Variants of a nanobody against a SnoaL-like domain-containing protein

The target is a SnoaL-like domain-containing protein from Pseudomonadota.

Target sequence: MSDAVTDYDHLLRSNLNRVFNERDPAKREAAIAELFVETPVMFEPTDIVQGRDAISQVAGQLLQKFGADFAFVPIATAVGHHGLARLAWQAGPRGGPVAVTGADVAEIVDGRIARLWVLLDPPT

Starting nanobody, numbered sequentially along the chain: EVQLVESGGGLVQPGRSLTLSCAASGFSRVYTLVGWYRQAPGKQRELVAAILNGAILYADSVKGRFTISRDNAKNSIYLQMNSLRPEDTALYYCAALPFGSLRDYWGQGTQVTVSS

This is the structural model for those sequences.
């Protein structure tokens, strides 16, 4: 058992890399089925995204719009306890300047993401 | 209201240059990607060059040949296209794409044709 049991850093980094950096819809959808509950909710700054399919569509559209060079990168180890975890990230062209910084905050149930808040830092 | 109006397209010979302009207003600049996309016949629309919060994004196929710039006082963005090739032939769109939002804004497009 673990928990030990829940490796929050692995879970949130896997979401970032296997869902929000994954451009192949079949691979992304398989990762969502592994990492998210059956009826997840993602809270974007201006939209509420309900369901696995909608999350996959939003992730794919974002990557398509922002070009092949755009990626999310974790900037610290995630921290979490009692089913709540946070991972700070930055995003922009690979090897180039940082365009966006923010954090994912996730509510986790039975080792899977049930709710995900995407928080953007104010621009500096 | 969002306005995106492209200009500057045309017919040019290979190796020559062309500058596209876009009058771009009516949207929040906070985390909104603003830039140029293109669609050649039978192809998917693709990113050419864009600005997101000061960071500049280029497609690999145009790096070193195209330069995007922005004049905030004139609410305009520009695409300087040098060393044009026939494969740059496409309809070029100005776009404003807010990060974390489903609301995308597109201009009507301006045609660039590179041919002898």
């Amino acid at each position: 058992m673990s928990d030990a049991v829940t490796d929050y850093d692995h879970l949130l980094r896997s979401n970032l890399n296997r869902v929000f950096n994954e451009r192949d819809p079949a691979k992304r959808e398989a990762a969502i089925a592994e990492l998210f509950v059956e009826t997840p909710v993602m809270f974007e700054p201006t939209d509420i995204v309900q369901g696995r399919d909608a999350i996959s569509q939003v992730a794919g559209q974002l990557l398509q719009k922002f070009g092949a060079d755009f990626a999310f990168v974790p900037i610290a180890t995630a921290v979490g306890h009692h089913g709540l975890a946070r991972l700070a990230w930055q995003a922009g062209p690979r090897g180039g300047p940082v365009a966006v910084t923010g954090a994912d905050v996730a509510e986790i149930v039975d080792g899977r993401i049930a709710r995900l808040w995407v928080l953007l830092d104010p621009p500096t | 209201e969002v306005q995106l109006v492209e200009s500057g397209g045309g017919l040019v010979q290979p190796g020559r240059s062309l500058t596209l302009s876009c009058a771009a207003s009516g949207f929040s600049r906070v985390y909104t990607l603003v830039g140029w996309y293109r669609q050649a016949p039978g192809k998917q629309r693709e990113l050419v060059a864009a600005i997101l919060n000061g960071a500049i994004l280029y497609a690999d196929s145009v790096k070193g040949r195209f330069t995007i710039s922005r004049d905030n006082a004139k609410n305009s963005i520009y695409l300087q296209m040098n060393s044009l090739r026939p494969e740059d032939t496409a309809l070029y769109y100005c776009a404003a794409l807010p990060f974390g939002s489903l609301r995308d804004y597109w201009g009507q497009g301006t045609q660039v044709t590179v041919s002898s």

All structures and binding outcomes here are computed predictions rather than measurements.

How does F99I alter the way the binder recognises the target?

Result: Predicted recognition is about unchanged, so the starting design remains the incumbent, the best so far against which each variant is judged. In CDR3, F99 lies against a hydrophobic patch of target L62, F66, F70, F72, V100 and L120, of which isoleucine reaches only F66 and L120. Small gains elsewhere, such as binder L33 meeting target K65, may offset the loss.

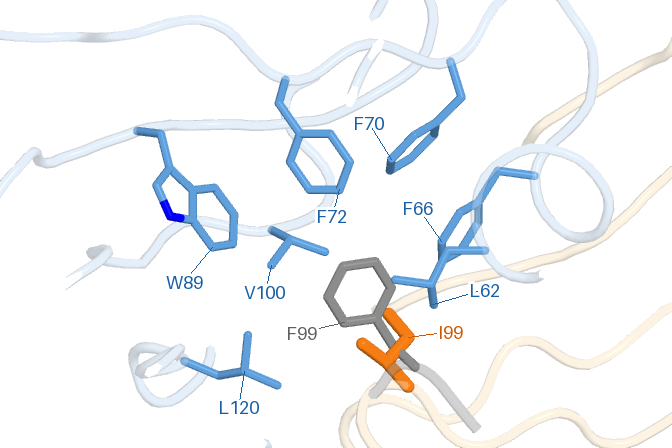
F99I with target L62, F66, F70, F72, W89, V100 and L120, showing the old side chain in gray, the new in orange and target residues in blue. The close-ups each come from a single predicted structure, whose polar contacts are dashed; the text goes by what most predictions agree on, which may be fewer bonds.

Does L33V+D104Y strengthen or weaken the complex with the target?

Result: It greatly weakens the predicted complex. In the incumbent, L33 of CDR1 rests on target F66, and D104 of CDR3 forms a salt bridge with target K65. Valine is shorter and tyrosine lacks the negative charge, so either edit could loosen the hold on this helix. The variant cannot be placed reliably on the target, leaving its contacts unknown.

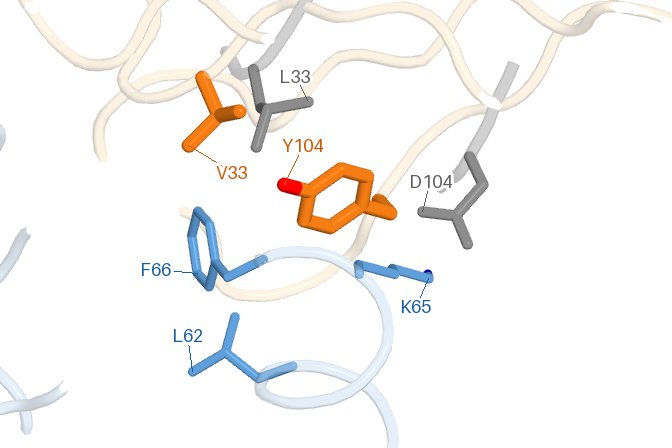
L33V+D104Y with target L62, K65 and F66.

What is your best estimate of whether I56T+L57D strengthens, weakens or preserves binding?

Result: It weakens binding, by this prediction. In CDR2, L57 lies against target P93 while I56 grazes it. Afterwards D57 only brushes that proline and T56 has no lasting contact. A charged aspartate probably suits the nonpolar ring less well than leucine does, though the two edits cannot be separated.

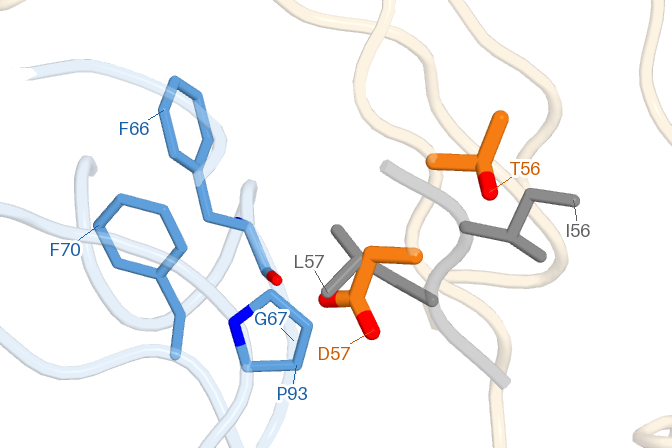
I56T+L57D with target F66, G67, F70 and P93.

Is Y31V likely to make the binder stickier toward the target?

Result: No, it is predicted to be less sticky. Y31 in CDR1 touches target V100, L120 and P123 and hydrogen bonds to the backbone of target D121. Valine keeps only the P123 contact, and binder V30 loses its own touch on that proline. Losing the polar group that reaches the target backbone may be part of the cost.

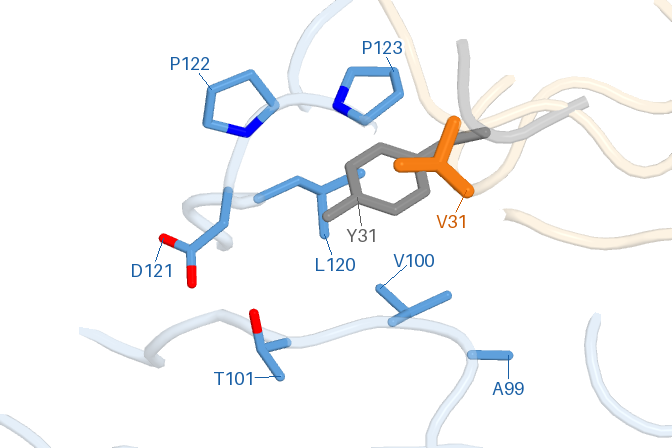
Y31V with target V100, L120, D121, P123 and their neighbours.

Is binding impaired by L102V?

Result: No, predicted binding is preserved. L102 in CDR3 only skims target D47, V58 and Q61. Valine settles against D47, and binder S101 gains a hydrogen bond to target T46. The smaller side chain seems adequate at this lightly engaged position, but it brings no clear advantage and is not kept.

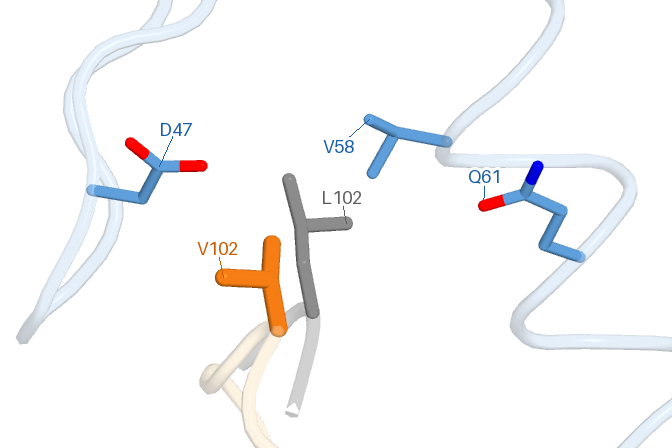
L102V with target D47, V58 and Q61.

Can you tell me whether the A55I+S101Y variant gains or loses affinity?

Result: Neither; predicted affinity is about unchanged, and the incumbent stays. A55 in CDR2 touches target P97 and A99, and isoleucine extends this to target P93 and V98. In CDR3, tyrosine rests on target T46, which S101 only grazed. Binder V30 meanwhile leaves target P123. Together, the larger side chains cover more surface without evident benefit.

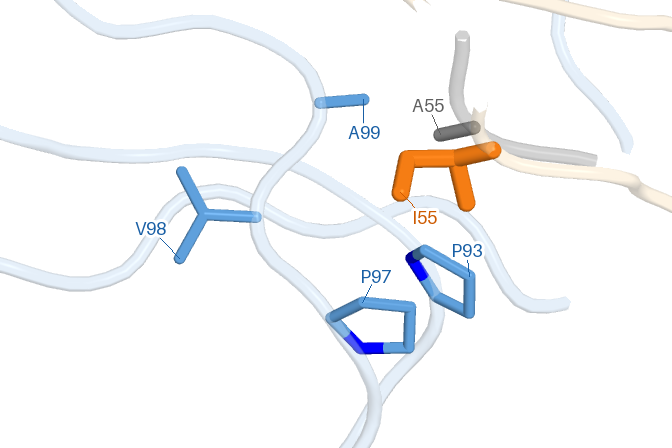
A55I with target P93, P97, V98 and A99.

How does G100L alter recognition of the target?

Result: Modelled recognition is much the same, and the edit is not kept. G100 in CDR3 makes a backbone hydrogen bond to target T46. Leucine gives that up and lies against target E44, P45, V118 and L120. This looks like an even trade of a polar bond for side-chain packing.

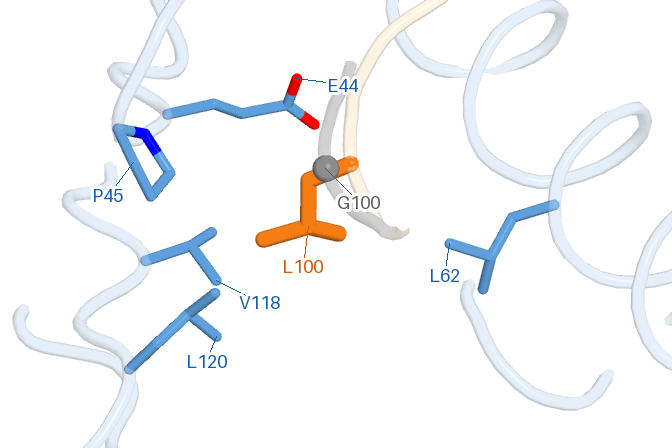
G100L with target E44, P45, L62, V118 and L120.

Does S101E strengthen or weaken the complex?

Result: It strengthens the predicted complex, and S101E joins the incumbent. Serine sits loosely near target T46, D47 and K65, whereas glutamate rests against T46. In CDR2, binder N53 and A55 add contacts with target A99 and P93, respectively. The earlier tyrosine also reached T46 in a variant that gained nothing, and glutamate forms no salt bridge, so the contacts explain this only partly.

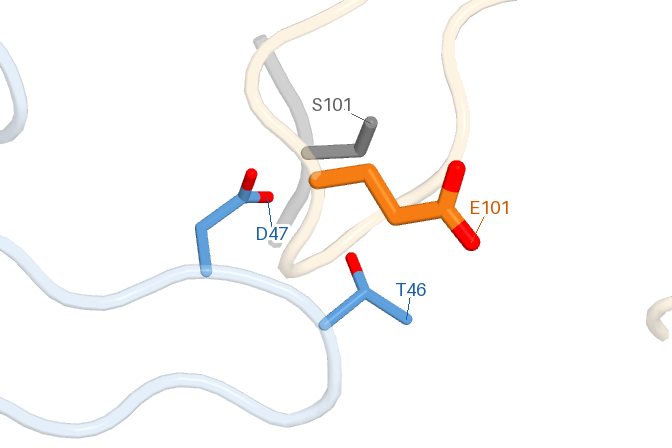
S101E with target T46 and D47.

Would you estimate that N53M strengthens, weakens or preserves binding?

Result: It weakens predicted binding by a large margin. N53 in CDR2 hydrogen bonds to the backbone of target A99. Methionine touches target A99 and P123, but its side chain cannot donate that bond. The binder shifts, and its Y31 loses target V100, L120 and the bond to D121. The asparagine may therefore help position the neighbouring loop as well as its own.

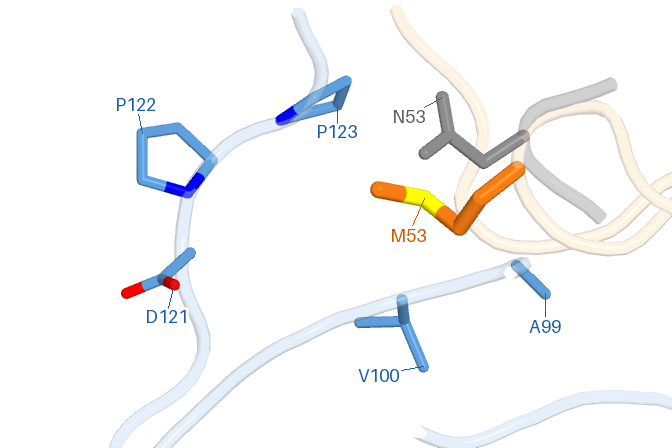
N53M with target A99, V100, D121, P122 and P123.

Is L52Y+L102Y likely to make the binder stickier?

Result: No, it is predicted to be far less sticky. L52 in CDR2 nestles against target F66, A99 and V100. In this incumbent, L102 contacts target D47 and V58 and makes a backbone hydrogen bond to D47. With both tyrosines, no dependable bound arrangement emerges. The bulkier rings may not fit, but either or both could be responsible.

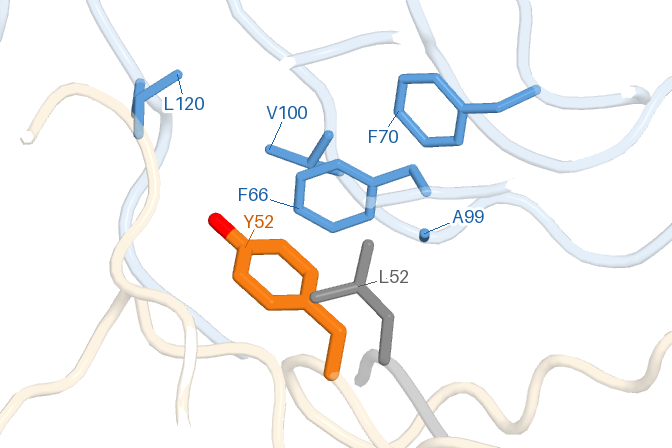
L52Y with target F66, F70, A99, V100 and L120.

Is binding impaired by Y31S?

Result: Yes, predicted binding is impaired. Serine loses the tyrosine's contacts with target V100 and L120 and its bond to the target D121 backbone, and scarcely reaches target P123. Serine also has a hydroxyl, but is probably too short to deliver it to the same place. As with valine, binder V30 loses P123.

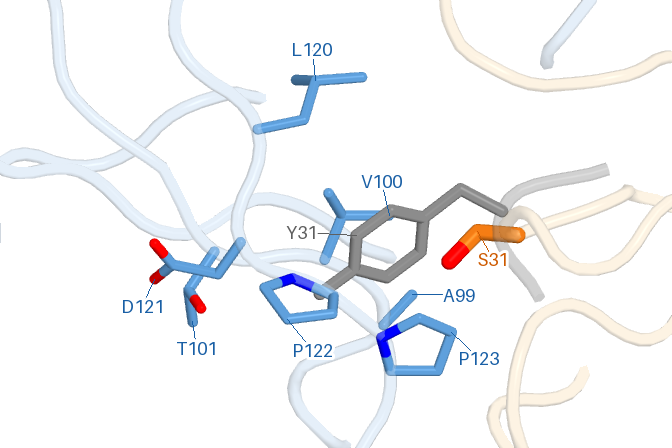
Y31S with target V100, L120, D121, P123 and their neighbours.

Does the L33I+E101T variant gain or lose affinity for the target?

Result: It loses predicted affinity. Isoleucine keeps the leucine's contact with target F66 and adds target K65. Threonine exchanges the glutamate's contact with target T46 for a backbone hydrogen bond to K65. Further away, the salt bridge from binder K63 to target D69 disappears. These losses may outweigh the gains, though this pair alone cannot show which edit is responsible.

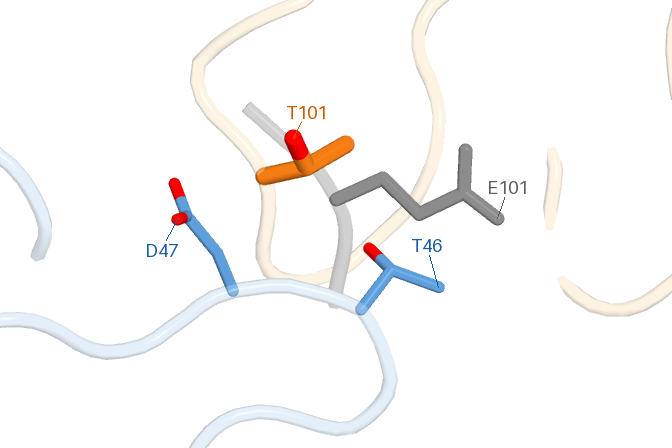
E101T with target T46 and D47.

How does R29W alter the way the binder recognises the target?

Result: Predicted recognition worsens. R29 in CDR1 only brushes target P45 and T46, and tryptophan finds no stable partner on the target. The contacts do not explain the decline well. One possibility is that a large aromatic group suits this peripheral position less than a flexible, charged one.

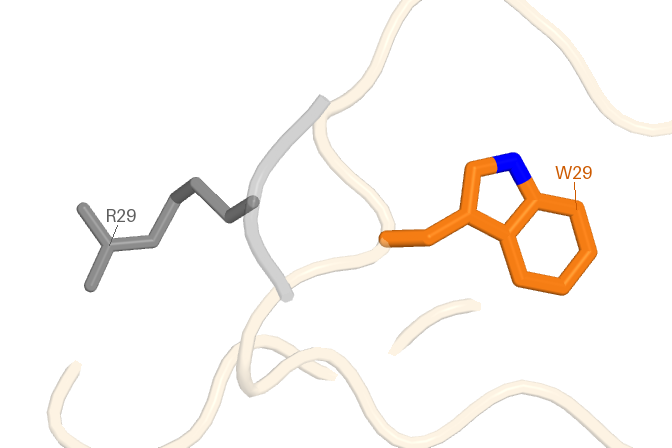
R29W, with the old binder laid onto the new pose and no target residue close enough to draw.

Does L33I alone strengthen or weaken the complex?

Result: It weakens the modelled complex, so the earlier pair's decline need not have come from E101T. Isoleucine again touches target K65 as well as F66. Binder D104 stops packing against K65, but that also happened without penalty in F99I and G100L. Branching close to the backbone, shared by isoleucine and valine, may fit position 33 poorly.

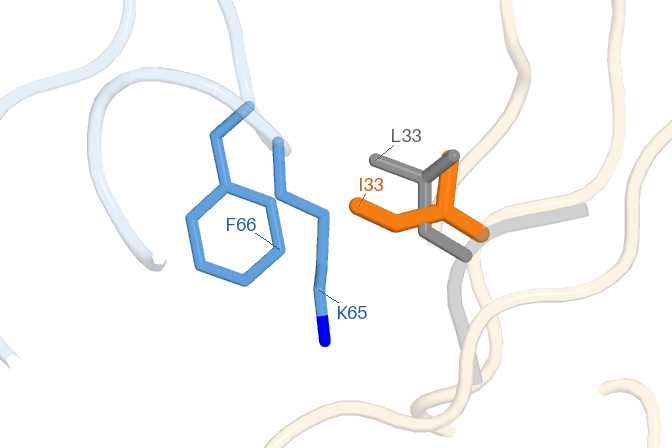
L33I with target K65 and F66.

What is your best estimate of the effect of L97V on binding?

Result: It strengthens binding, by this prediction, and L97V joins S101E in the incumbent. L97 in CDR3 touches target K65, whereas valine touches both K65 and F66. Binder Y31 adds a contact with target A99 and a hydrogen bond to the backbone of target T101, and framework L47 meets target G67. The shorter hydrophobic side chain may let the binder sit more snugly against the helix.

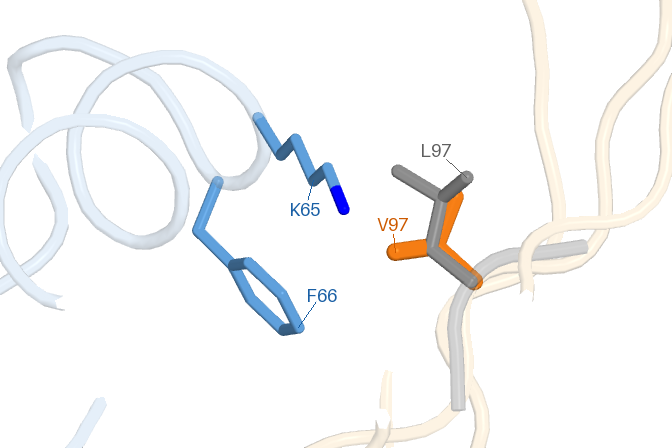
L97V with target K65 and F66.

Is Y31N+Y58Q likely to make the binder stickier toward the target?

Result: Yes, it is predicted to be stickier, and both edits enter the incumbent. N31 gives up the tyrosine's broad packing and its bond to target T101, but keeps the hydrogen bond to the target D121 backbone that valine and serine lacked. Binder V30 and N53 gain contacts with target P123. In CDR2, Q58 grazes target D69, where Y58 had no lasting contact. The D121 bond may matter more than ring size, although neither edit is tested alone.

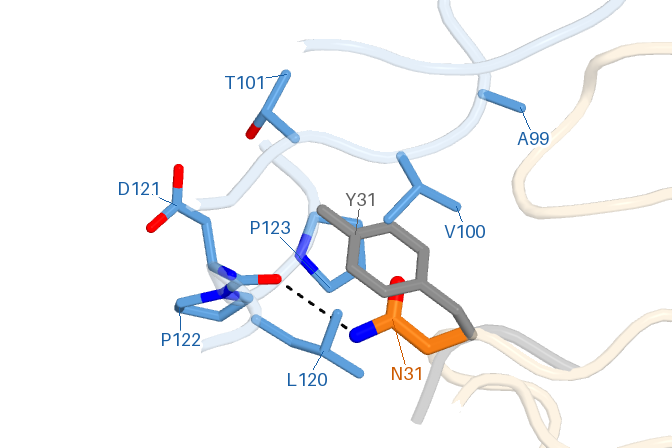
Y31N with target A99, V100, T101, L120, D121, P122 and P123.

Is binding impaired by N53L?

Result: Yes, predicted binding is impaired, and the incumbent stays. Leucine keeps the asparagine's contact with target P123 but loses the hydrogen bond to the target A99 backbone. Binder N31 also loses its bond to target D121. Methionine broke the same two links, which suggests that position 53 needs its polar amide.

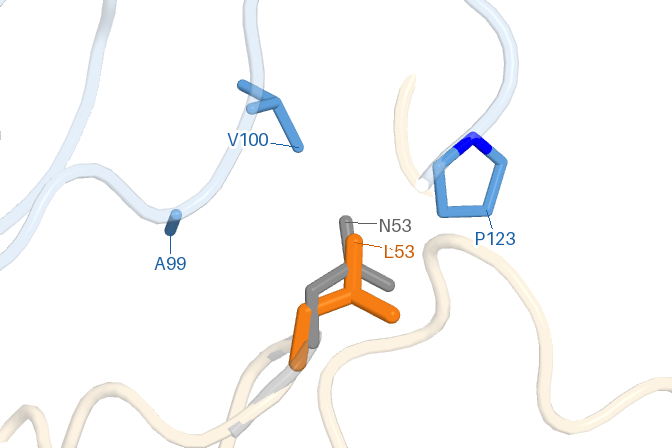
N53L with target A99, V100 and P123.

The best design overall carries Y31N+Y58Q+L97V+S101E. It is predicted to bind far better than the start, with a confidently modelled interface.

Final sequence: EVQLVESGGGLVQPGRSLTLSCAASGFSRVNTLVGWYRQAPGKQRELVAAILNGAILQADSVKGRFTISRDNAKNSIYLQMNSLRPEDTALYYCAAVPFGELRDYWGQGTQVTVSS

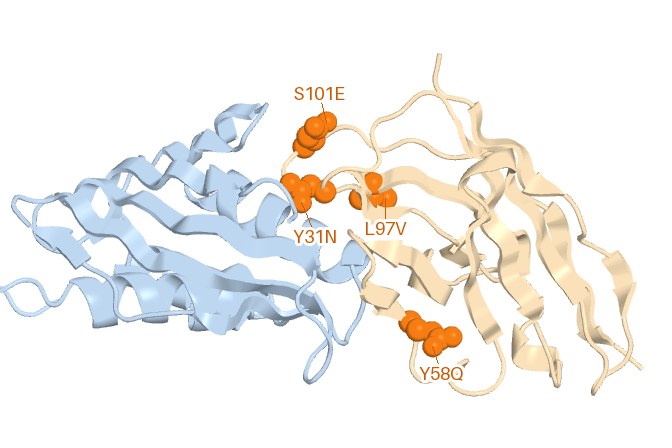
The whole final complex, with the target in pale blue, the binder in pale orange and side chains that differ from the start as orange spheres.

What does this target want from a binder?

The predictions favor a close fit around target K65 and F66, with leucine at binder positions 33 and 52, valine at 97, framework Y37 bonded to the K65 backbone and D104 paired with its charge. Binder F99 covers the adjoining hydrophobic patch, although isoleucine serves about as well. They also favor polar side chains that reach the target backbone, with binder N53 bonding to target A99 and binder N31 to target D121. Around these, the preferred design has glutamate at 101 against target T46 and leucine at 57 against target P93.

The predictions argue against nonpolar replacements at binder position 53, valine or serine at 31, isoleucine at 33 and tryptophan at 29. L33V+D104Y, L52Y+L102Y and I56T+L57D are disfavored as pairs. Extra bulk in G100L or A55I+S101Y brings no predicted gain, so fit and well-placed hydrogen bonds appear to count for more than added contact.